Interviewer: How does a binder satisfy an exposed strand edge, cover the greasy patches beside it and accommodate nearby lysines and arginines? That is the problem this site on a universal stress protein from Halobacteria poses for a 77-residue minibinder.

The target is: MERVLSVIEYNDRSKEMVREAGEIAAAIGAELVVLHVTSEEEFHDNQEQLNDSLASDTTMYSVEKAQEGAKQYAHDQSIELLGDLNVDVTPAGALGERRDEILSVANDHGCDFIFITGQKRSPTGKAIFGDDAQSIILNFDGSVVVRTK

The starting binder is: SITIDLGGNTTATIERYDDDEDDPVPRYLVTITIHDDDDDDDDDDPNQLVVVIPMPEEELPNIRFPRIGGIPFPVIR

In silico complex, binder last:
């Protein structure tokens, strides 16, 4: 069974891309993994905000809670974006460096495709990708789809 | 590089992505560009779907662009 990884973020571009990935997965009979990666910056911001609200318990917002929250976001977005498609969707959540977590999840699930949003420029005819996209392209053994706008 | 007119103001460009002598399977950059006559965007970020595909060179003639959800998507057939 072919498997597709698609990365959901908070912006509309990523949501459009996840919908496109779902349509493609349905058309080729693949399963779809929808991943959200919580950045370390967001994790620390969330920790500070929760600690201020609770005053006395700094352990209530843990790594495990951040990963569960990321998975819940991916799950909720999957229902909203893909609920009318005939595709098997698996939500996933991670915490860490975006490029590293995407590769790790794709490999753990045996994915053949990665769909990401990213920057691409071709001012002289040679493609130049943003750092995350380039790292994923060079380090993933399957196909990488980059949605630019 | 090869440029293919896909219709509907859409083109595909296929080119070799980096000639990495250490990599046993070449990668190909397939760029699908949607042209909009009213689009005054900066040239730095055009409306594109870009697929980087590892495949042997002999598979290039087997690339097809079926429309999936209205979007041409490269598949090897």
């Amino acid at each position: 069974m072919e498997r597709v990884l698609s990365v959901i973020e908070y912006n509309d571009r990523s949501k459009e891309m996840v919908r496109e990935a779902g349509e493609i997965a349905a058309a080729i009979g693949a399963e779809l993994v929808v991943l959200h990666v919580t950045s370390e910056e967001e994790f620390h911001d969330n920790q500070e905000q929760l600690n201020d609200s609770l005053a006395s318990d700094t352990t209530m917002y843990s790594v495990e809670k951040a990963q569960e929250g990321a998975k819940q976001y991916a799950h909720d977005q999957s229902i909203e974006l893909l609920g009318d498609l005939n595709v098997d969707v698996t939500p996933a959540g991670a915490l860490g460096e975006r490029r590293d977590e995407i590769l790790s999840v794709a490999n753990d699930h045996g994915c053949d495709f990665i769909f990401i949003t990213g920057q691409k420029r071709s001012p002289t005819g040679k493609a130049i990708f943003g750092d995350d996209a380039q790292s994923i392209i060079l380090n993933f053994d399957g196909s990488v789809v980059v949605r630019t706008k | 590089s090869i440029t293919i007119d896909l219709g509907g103001n859409t083109t595909a460009t296929i080119e070799r992505y980096d000639d990495d002598e250490d990599d046993p399977v070449p990668r190909y950059l397939v760029t699908i560009t949607i042209h909009d006559d009213d689009d005054d965007d900066d040239d730095d970020d055009p409306n594109q779907l870009v697929v980087v595909i590892p495949m042997p060179e002999e598979e290039l003639p087997n690339i097809r662009f079926p429309r999936i959800g209205g979007i041409p998507f490269p598949v090897i057939r």

Designer: The binder lays its fourth strand along target Val144 to Thr148, while a later loop reaches toward the helix carrying target Ile24. All structures and binding effects here come from computation, not measurement. Each candidate is compared with the reference, the best design so far.

Interviewer: Binder Pro54 rests on target Gly142 and Ser143, and binder Ile68 on target Glu23, Ile24 and Ala27. With P54S and I68V as the only differences, would binding stay the same?

Designer: No, it is predicted to fall sharply. Ser54 finds no lasting partner, and the shorter Val68 no longer reaches target Glu23. Reduced packing and a more flexible strand may both contribute, but the two edits cannot be separated.

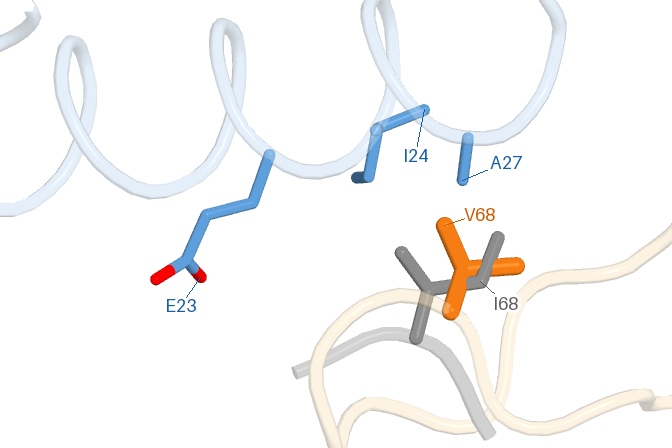
I68V beside target Glu23, Ile24 and Ala27, with the old side chain gray, the new one orange and target residues blue. Only one of the repeated predictions is pictured each time, with dashes for its possible hydrogen bonds; the text counts only contacts that most of the models share.

Interviewer: Binder Asn47, in the loop before the fourth strand, hydrogen-bonds to target Arg147. Is the N47D candidate a stronger or weaker binder?

Designer: Neither; it is predicted to be about on par. Asp47 only grazes target Arg147 and Lys149, so the added charge yields no salt bridge of its own.

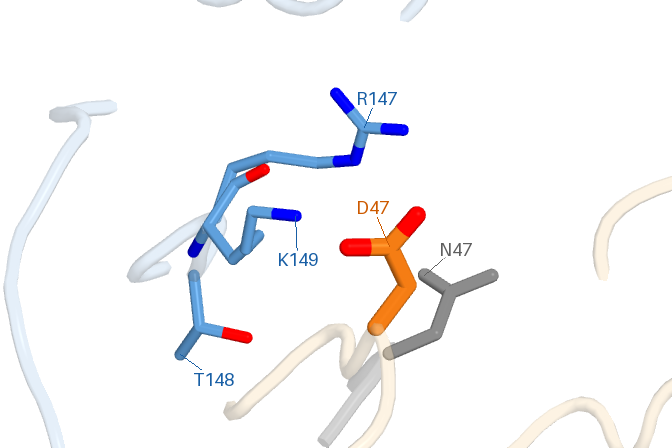
N47D near target Arg147, Thr148 and Lys149.

Interviewer: In the binder's pairing strand, Val50 touches target Lys120 and Phe129, and Val52 touches target Ile137. Is V50D with V52I an upgrade or a downgrade?

Designer: A sideways move, as modelled. Asp50 forms a salt bridge with target Arg121 and a hydrogen bond with Gln119, while Ile52 adds contact with target Phe129. Both keep their backbone pairing, but binder Gln48 loses its pairing with target Thr148, and binder Leu29 leaves Phe129. Gains and losses may cancel.

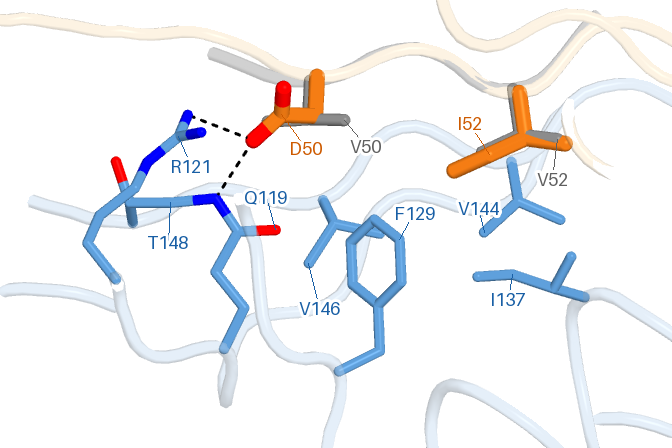
V50D and V52I with target Gln119, Arg121, Phe129 and Ile137.

Interviewer: Binder Phe73, in the later loop, nestles among target Ile24, Phe113, Phe115 and Val145. Would F73Y bind more weakly than the reference, or more strongly?

Designer: More weakly, the prediction says. Tyr73 keeps only Ile24, and binder Gln48 loses its backbone bonds to target Thr148. The hydroxyl probably suits this nonpolar pocket poorly.

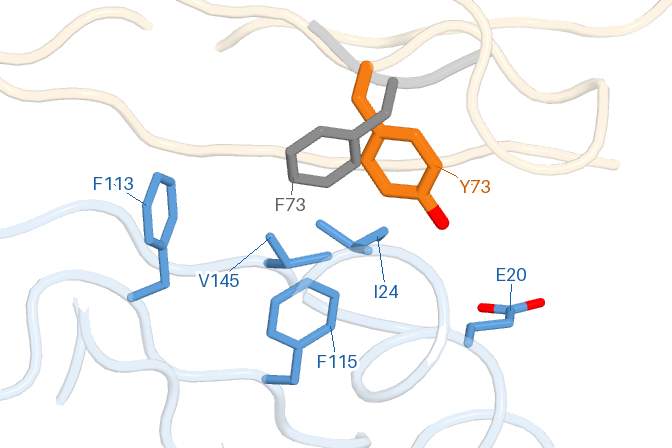
F73Y among target Ile24, Phe113, Phe115 and Val145.

Interviewer: Binder loop residue Asp44 just brushes target Arg121. Does D44Q weaken or strengthen binding?

Designer: Neither; predicted binding is steady. Gln44 skims target Lys120 and Thr148, and binder Asn47 loses its hydrogen bond to target Arg147. The charge at 44 seems dispensable here.

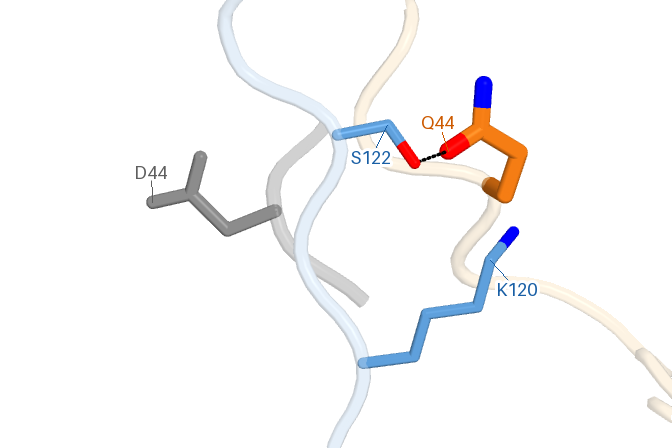
D44Q near target Lys120 and Ser122, with the old binder laid onto the new pose.

Interviewer: The backbone of binder Pro46 hydrogen-bonds to target Thr148, and binder Pro54 still sits on target Gly142 and Ser143. Do P46D and P54N together loosen the hold?

Designer: Yes, the modelled hold is reduced. Asp46 lies against target Lys149 without the Thr148 bond, and Asn54 trades packing for a hydrogen bond to the backbone of target Asp141. Both candidates lacking Pro54 suffer, which suggests the ring helps, though neither isolates it.

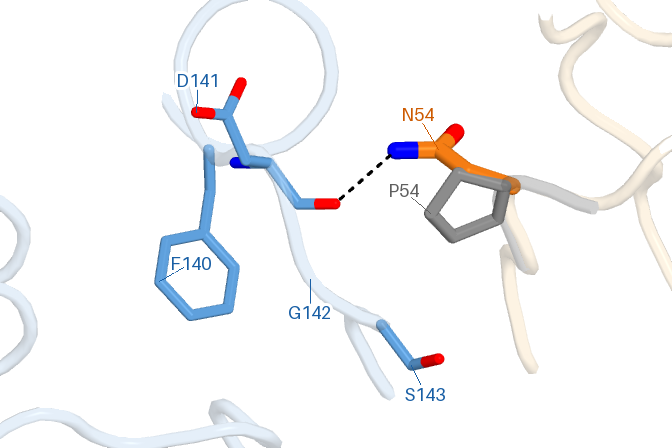
P54N beside target Phe140, Asp141, Gly142 and Ser143.

Interviewer: Binder Pro46 has that bond to target Thr148, while binder Ile53, in the pairing strand, hardly reaches target Ser143. With only P46L and I53M, would binding remain the same?

Designer: No, it is predicted to increase, and both edits enter the reference. Leu46 only brushes target Thr148 and Lys149, Met53 stays marginal at Ser143, and some contacts elsewhere disappear. The contacts do not explain the gain, and neither edit can take the credit alone.

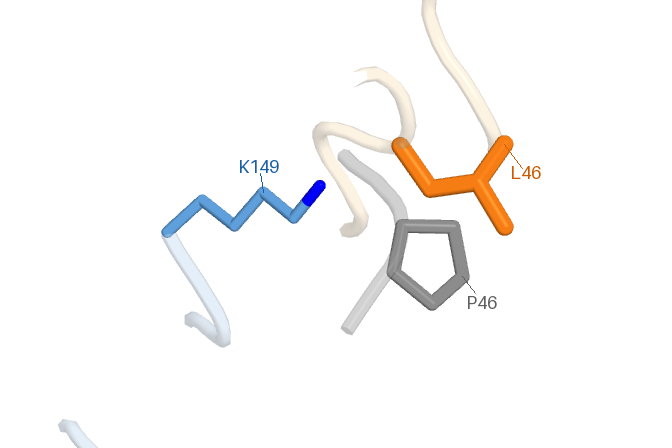
P46L near target Lys149.

Interviewer: In this new reference, binder Asn47 still hydrogen-bonds to target Arg147. Is N47D stronger or weaker here?

Designer: Neither; computed binding is about level. Asp47 again makes only glancing contact with target Arg147 and Lys149. Binder Asp45 gains a salt bridge to that lysine, with no evident net benefit.

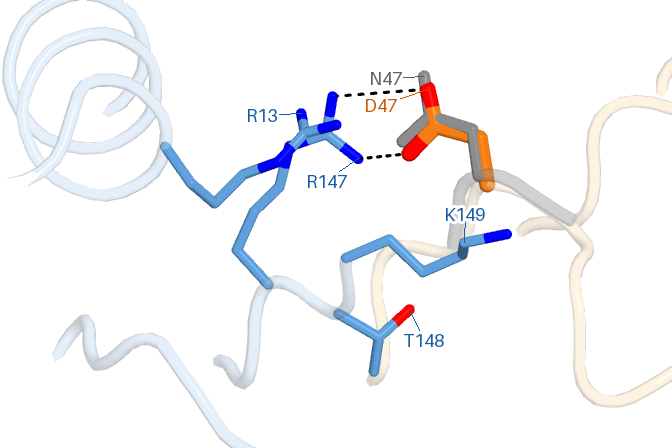
N47D with target Arg13, Arg147, Thr148 and Lys149.

Interviewer: Binder Asp43, in the same loop, has no stable contact with the target. Is D43E an upgrade or a downgrade?

Designer: Neither, by the prediction. The longer Glu43 just reaches target Lys120 and Ser122, probably too lightly to matter.

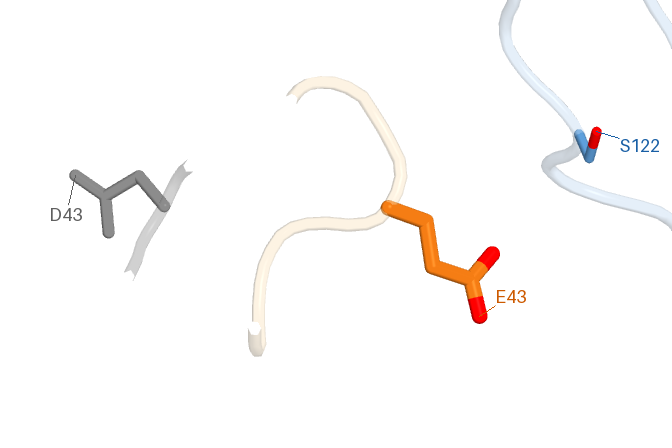
D43E near target Ser122, with the old binder laid onto the new pose.

Interviewer: Binder Asp44 now grazes target Lys149, and binder Val51, in the pairing strand, sits against target Val145. Would D44W with V51Y bind more weakly or more strongly?

Designer: Far more weakly, as modelled. Trp44 lies on Lys149 and Tyr51 still meets Val145, but binder Phe73 loses target Phe115 and Val145. The bulky tyrosine may crowd Phe73 out of position, although the tryptophan could share the blame.

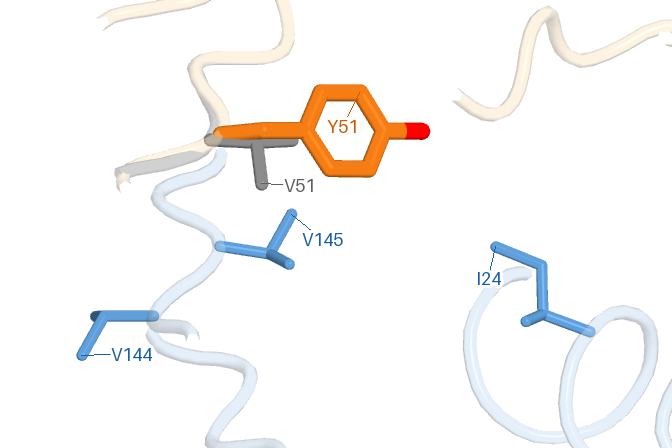
V51Y beside target Ile24, Val144 and Val145.

Interviewer: In the reference, binder Phe73 still contacts target Ile24, Phe113, Phe115 and Val145. Does F73Y weaken or strengthen binding in this setting?

Designer: It greatly weakens predicted binding. Tyr73 keeps most of those partners but loses Phe113, and binder Leu49 comes off target Arg147. Staying in the pocket may not repay the cost of taking a hydroxyl out of water.

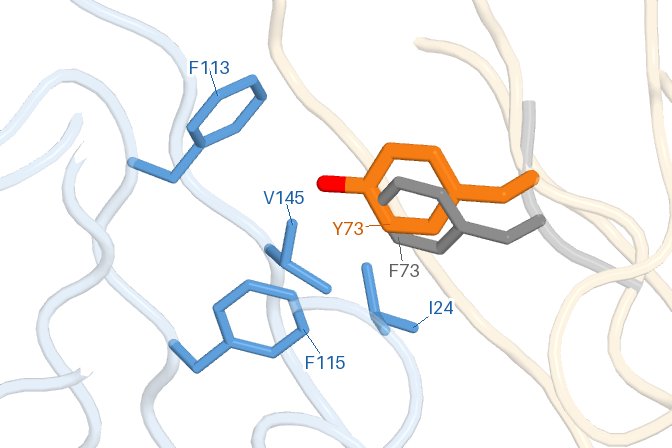
F73Y with target Ile24, Phe113, Phe115 and Val145.

Interviewer: Binder Leu46 skims target Thr148 and Lys149, and binder Asn47 bonds to target Arg147. Do L46R and N47D reduce the hold?

Designer: No, the computed hold is essentially unaffected. Arg46 only brushes Lys149, and Asp47 gives up the hydrogen bond. These loop positions appear tolerant of charge, perhaps because they remain exposed to water.

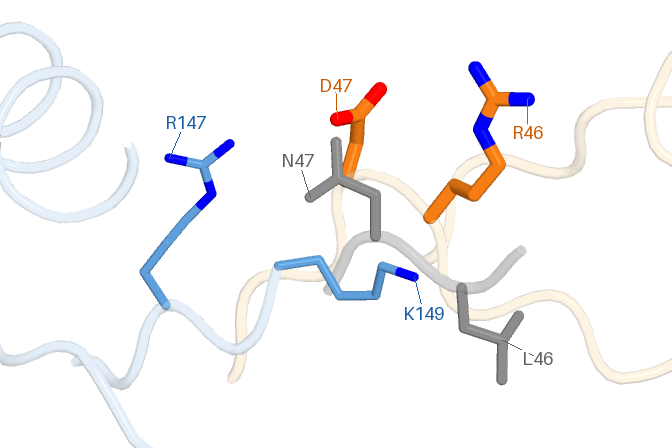
L46R and N47D near target Arg147 and Lys149.

Interviewer: Binder loop residue Tyr17 hydrogen-bonds to target Gln134 and leans on Ile137, while binder Phe73 fills its pocket. Would binding stay the same with Y17F and F73R?

Designer: No, a large decrease is predicted. Phe17 lies against target Phe129, Ile137 and Leu138. Arg73 forms a salt bridge with target Glu20 and keeps Ile24, but abandons Phe113, Phe115 and Val145. Given the other results at 73, the vacated pocket is the likelier cause, though Y17F is not tested alone.

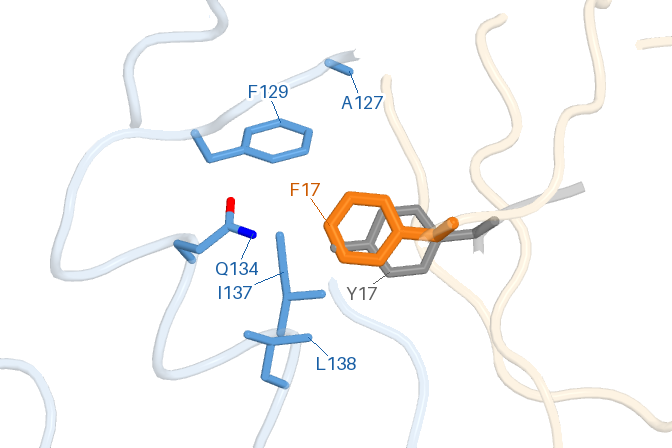
Y17F among target Phe129, Gln134, Ile137 and Leu138.

Interviewer: F73M replaces the binder's ring in that same pocket with a flexible nonpolar chain. Is this candidate stronger or weaker?

Designer: Much weaker, by the prediction. Met73 touches only target Ile24, and binder Ile68 loses target Glu23 and Ala27. Being hydrophobic seems insufficient; the pocket probably favors a broad, flat ring against its own phenylalanines.

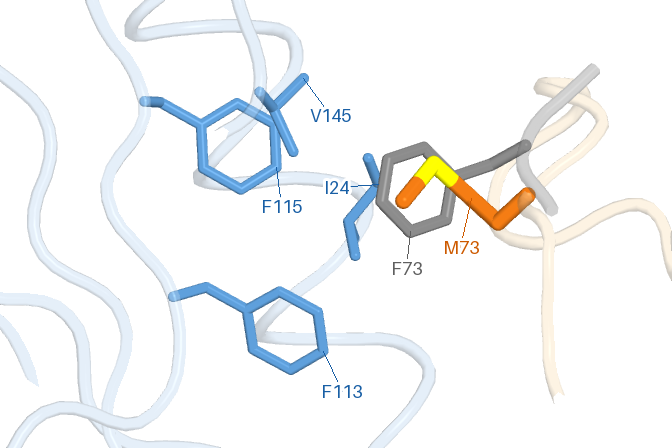
F73M with target Ile24, Phe113, Phe115 and Val145.

Interviewer: The neighboring binder residue, Pro72, makes no lasting target contact. Is P72F an upgrade or a downgrade?

Designer: A predicted upgrade, so it joins P46L and I53M in the reference. Phe72 has no stable target partner either. Elsewhere, binder Asp44 meets target Arg121, and the backbones of binder Leu46 and Gln48 gain bonds to target Thr148 and Arg147, while binder Tyr17 loses its bond to target Gln134. Removing proline may let the loop settle differently, but no direct contact explains the gain.

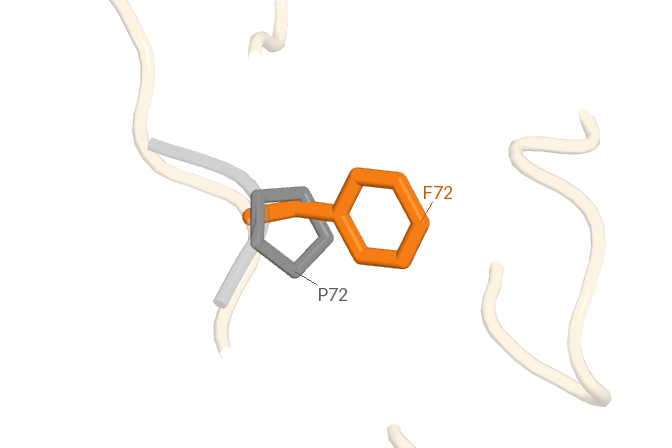
P72F, with no target residue close enough to be drawn.

Interviewer: Binder Val52 touches target Ile137 and pairs its backbone with target Val144. Would V52P bind more weakly or more strongly?

Designer: Far more weakly, as computed. No reliable bound arrangement emerges, so I cannot describe new contacts. Proline lacks an amide hydrogen and fits poorly within a strand, so it probably disrupts the pairing.

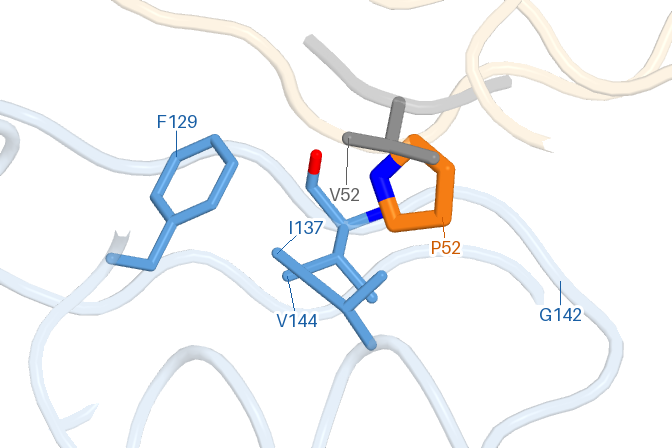
V52P laid onto the earlier design's pose, near target Phe129, Ile137, Gly142 and Val144.

Interviewer: Binder Asn47 bonds to target Arg147, and binder Phe73 occupies its pocket, now with Phe72 as its neighbor. Do N47E and F73Y weaken or strengthen binding?

Designer: They weaken predicted binding, and the binder shifts on the target. Glu47 forms a salt bridge with target Lys120, while Tyr73 keeps target Ile24 and Phe115 but loses Phe113 and Val145. The result fits the earlier tyrosine candidates, although the share due to N47E is unknown.

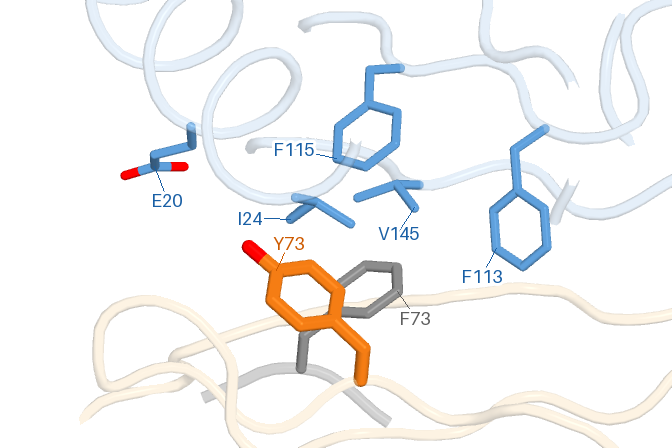
F73Y beside target Glu20, Ile24, Phe113, Phe115 and Val145.

Interviewer: Which design comes out best overall?

Designer: The one carrying P46L, I53M and P72F. It is predicted to bind better than the start, with a confidently modelled interface.

Its sequence is: SITIDLGGNTTATIERYDDDEDDPVPRYLVTITIHDDDDDDDDDDLNQLVVVMPMPEEELPNIRFPRIGGIFFPVIR

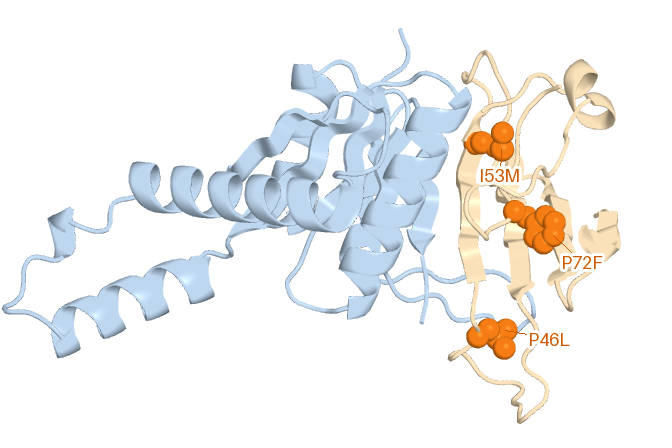
The whole final complex, with the target pale blue, the binder pale orange and side chains that differ from the start as orange spheres.

Interviewer: So what does this target want from a binder?

Designer: The predictions favor an unbroken strand, with binder positions 48, 50 and 52 pairing with target Thr148, Val146 and Val144. Position 52 suits a branched nonpolar side chain against target Ile137, and isoleucine there is tolerated alongside aspartate at 50. A compact Val51 and the ring of Pro54 look worth keeping, though that evidence comes from paired edits.

The clearest preference is phenylalanine at binder position 73, among target Ile24, Phe113, Phe115 and Val145, with binder Ile68 and Ile71 covering the adjacent helix. The predictions also favor Leu46 with Met53, and Phe72, for reasons the contacts leave open. They disfavor tyrosine, methionine and probably arginine at 73, proline at 52 and probably bulk at 51. Adjusting charge in the binder loop from 43 to 47 brings no predicted gain, despite the basic target residues nearby.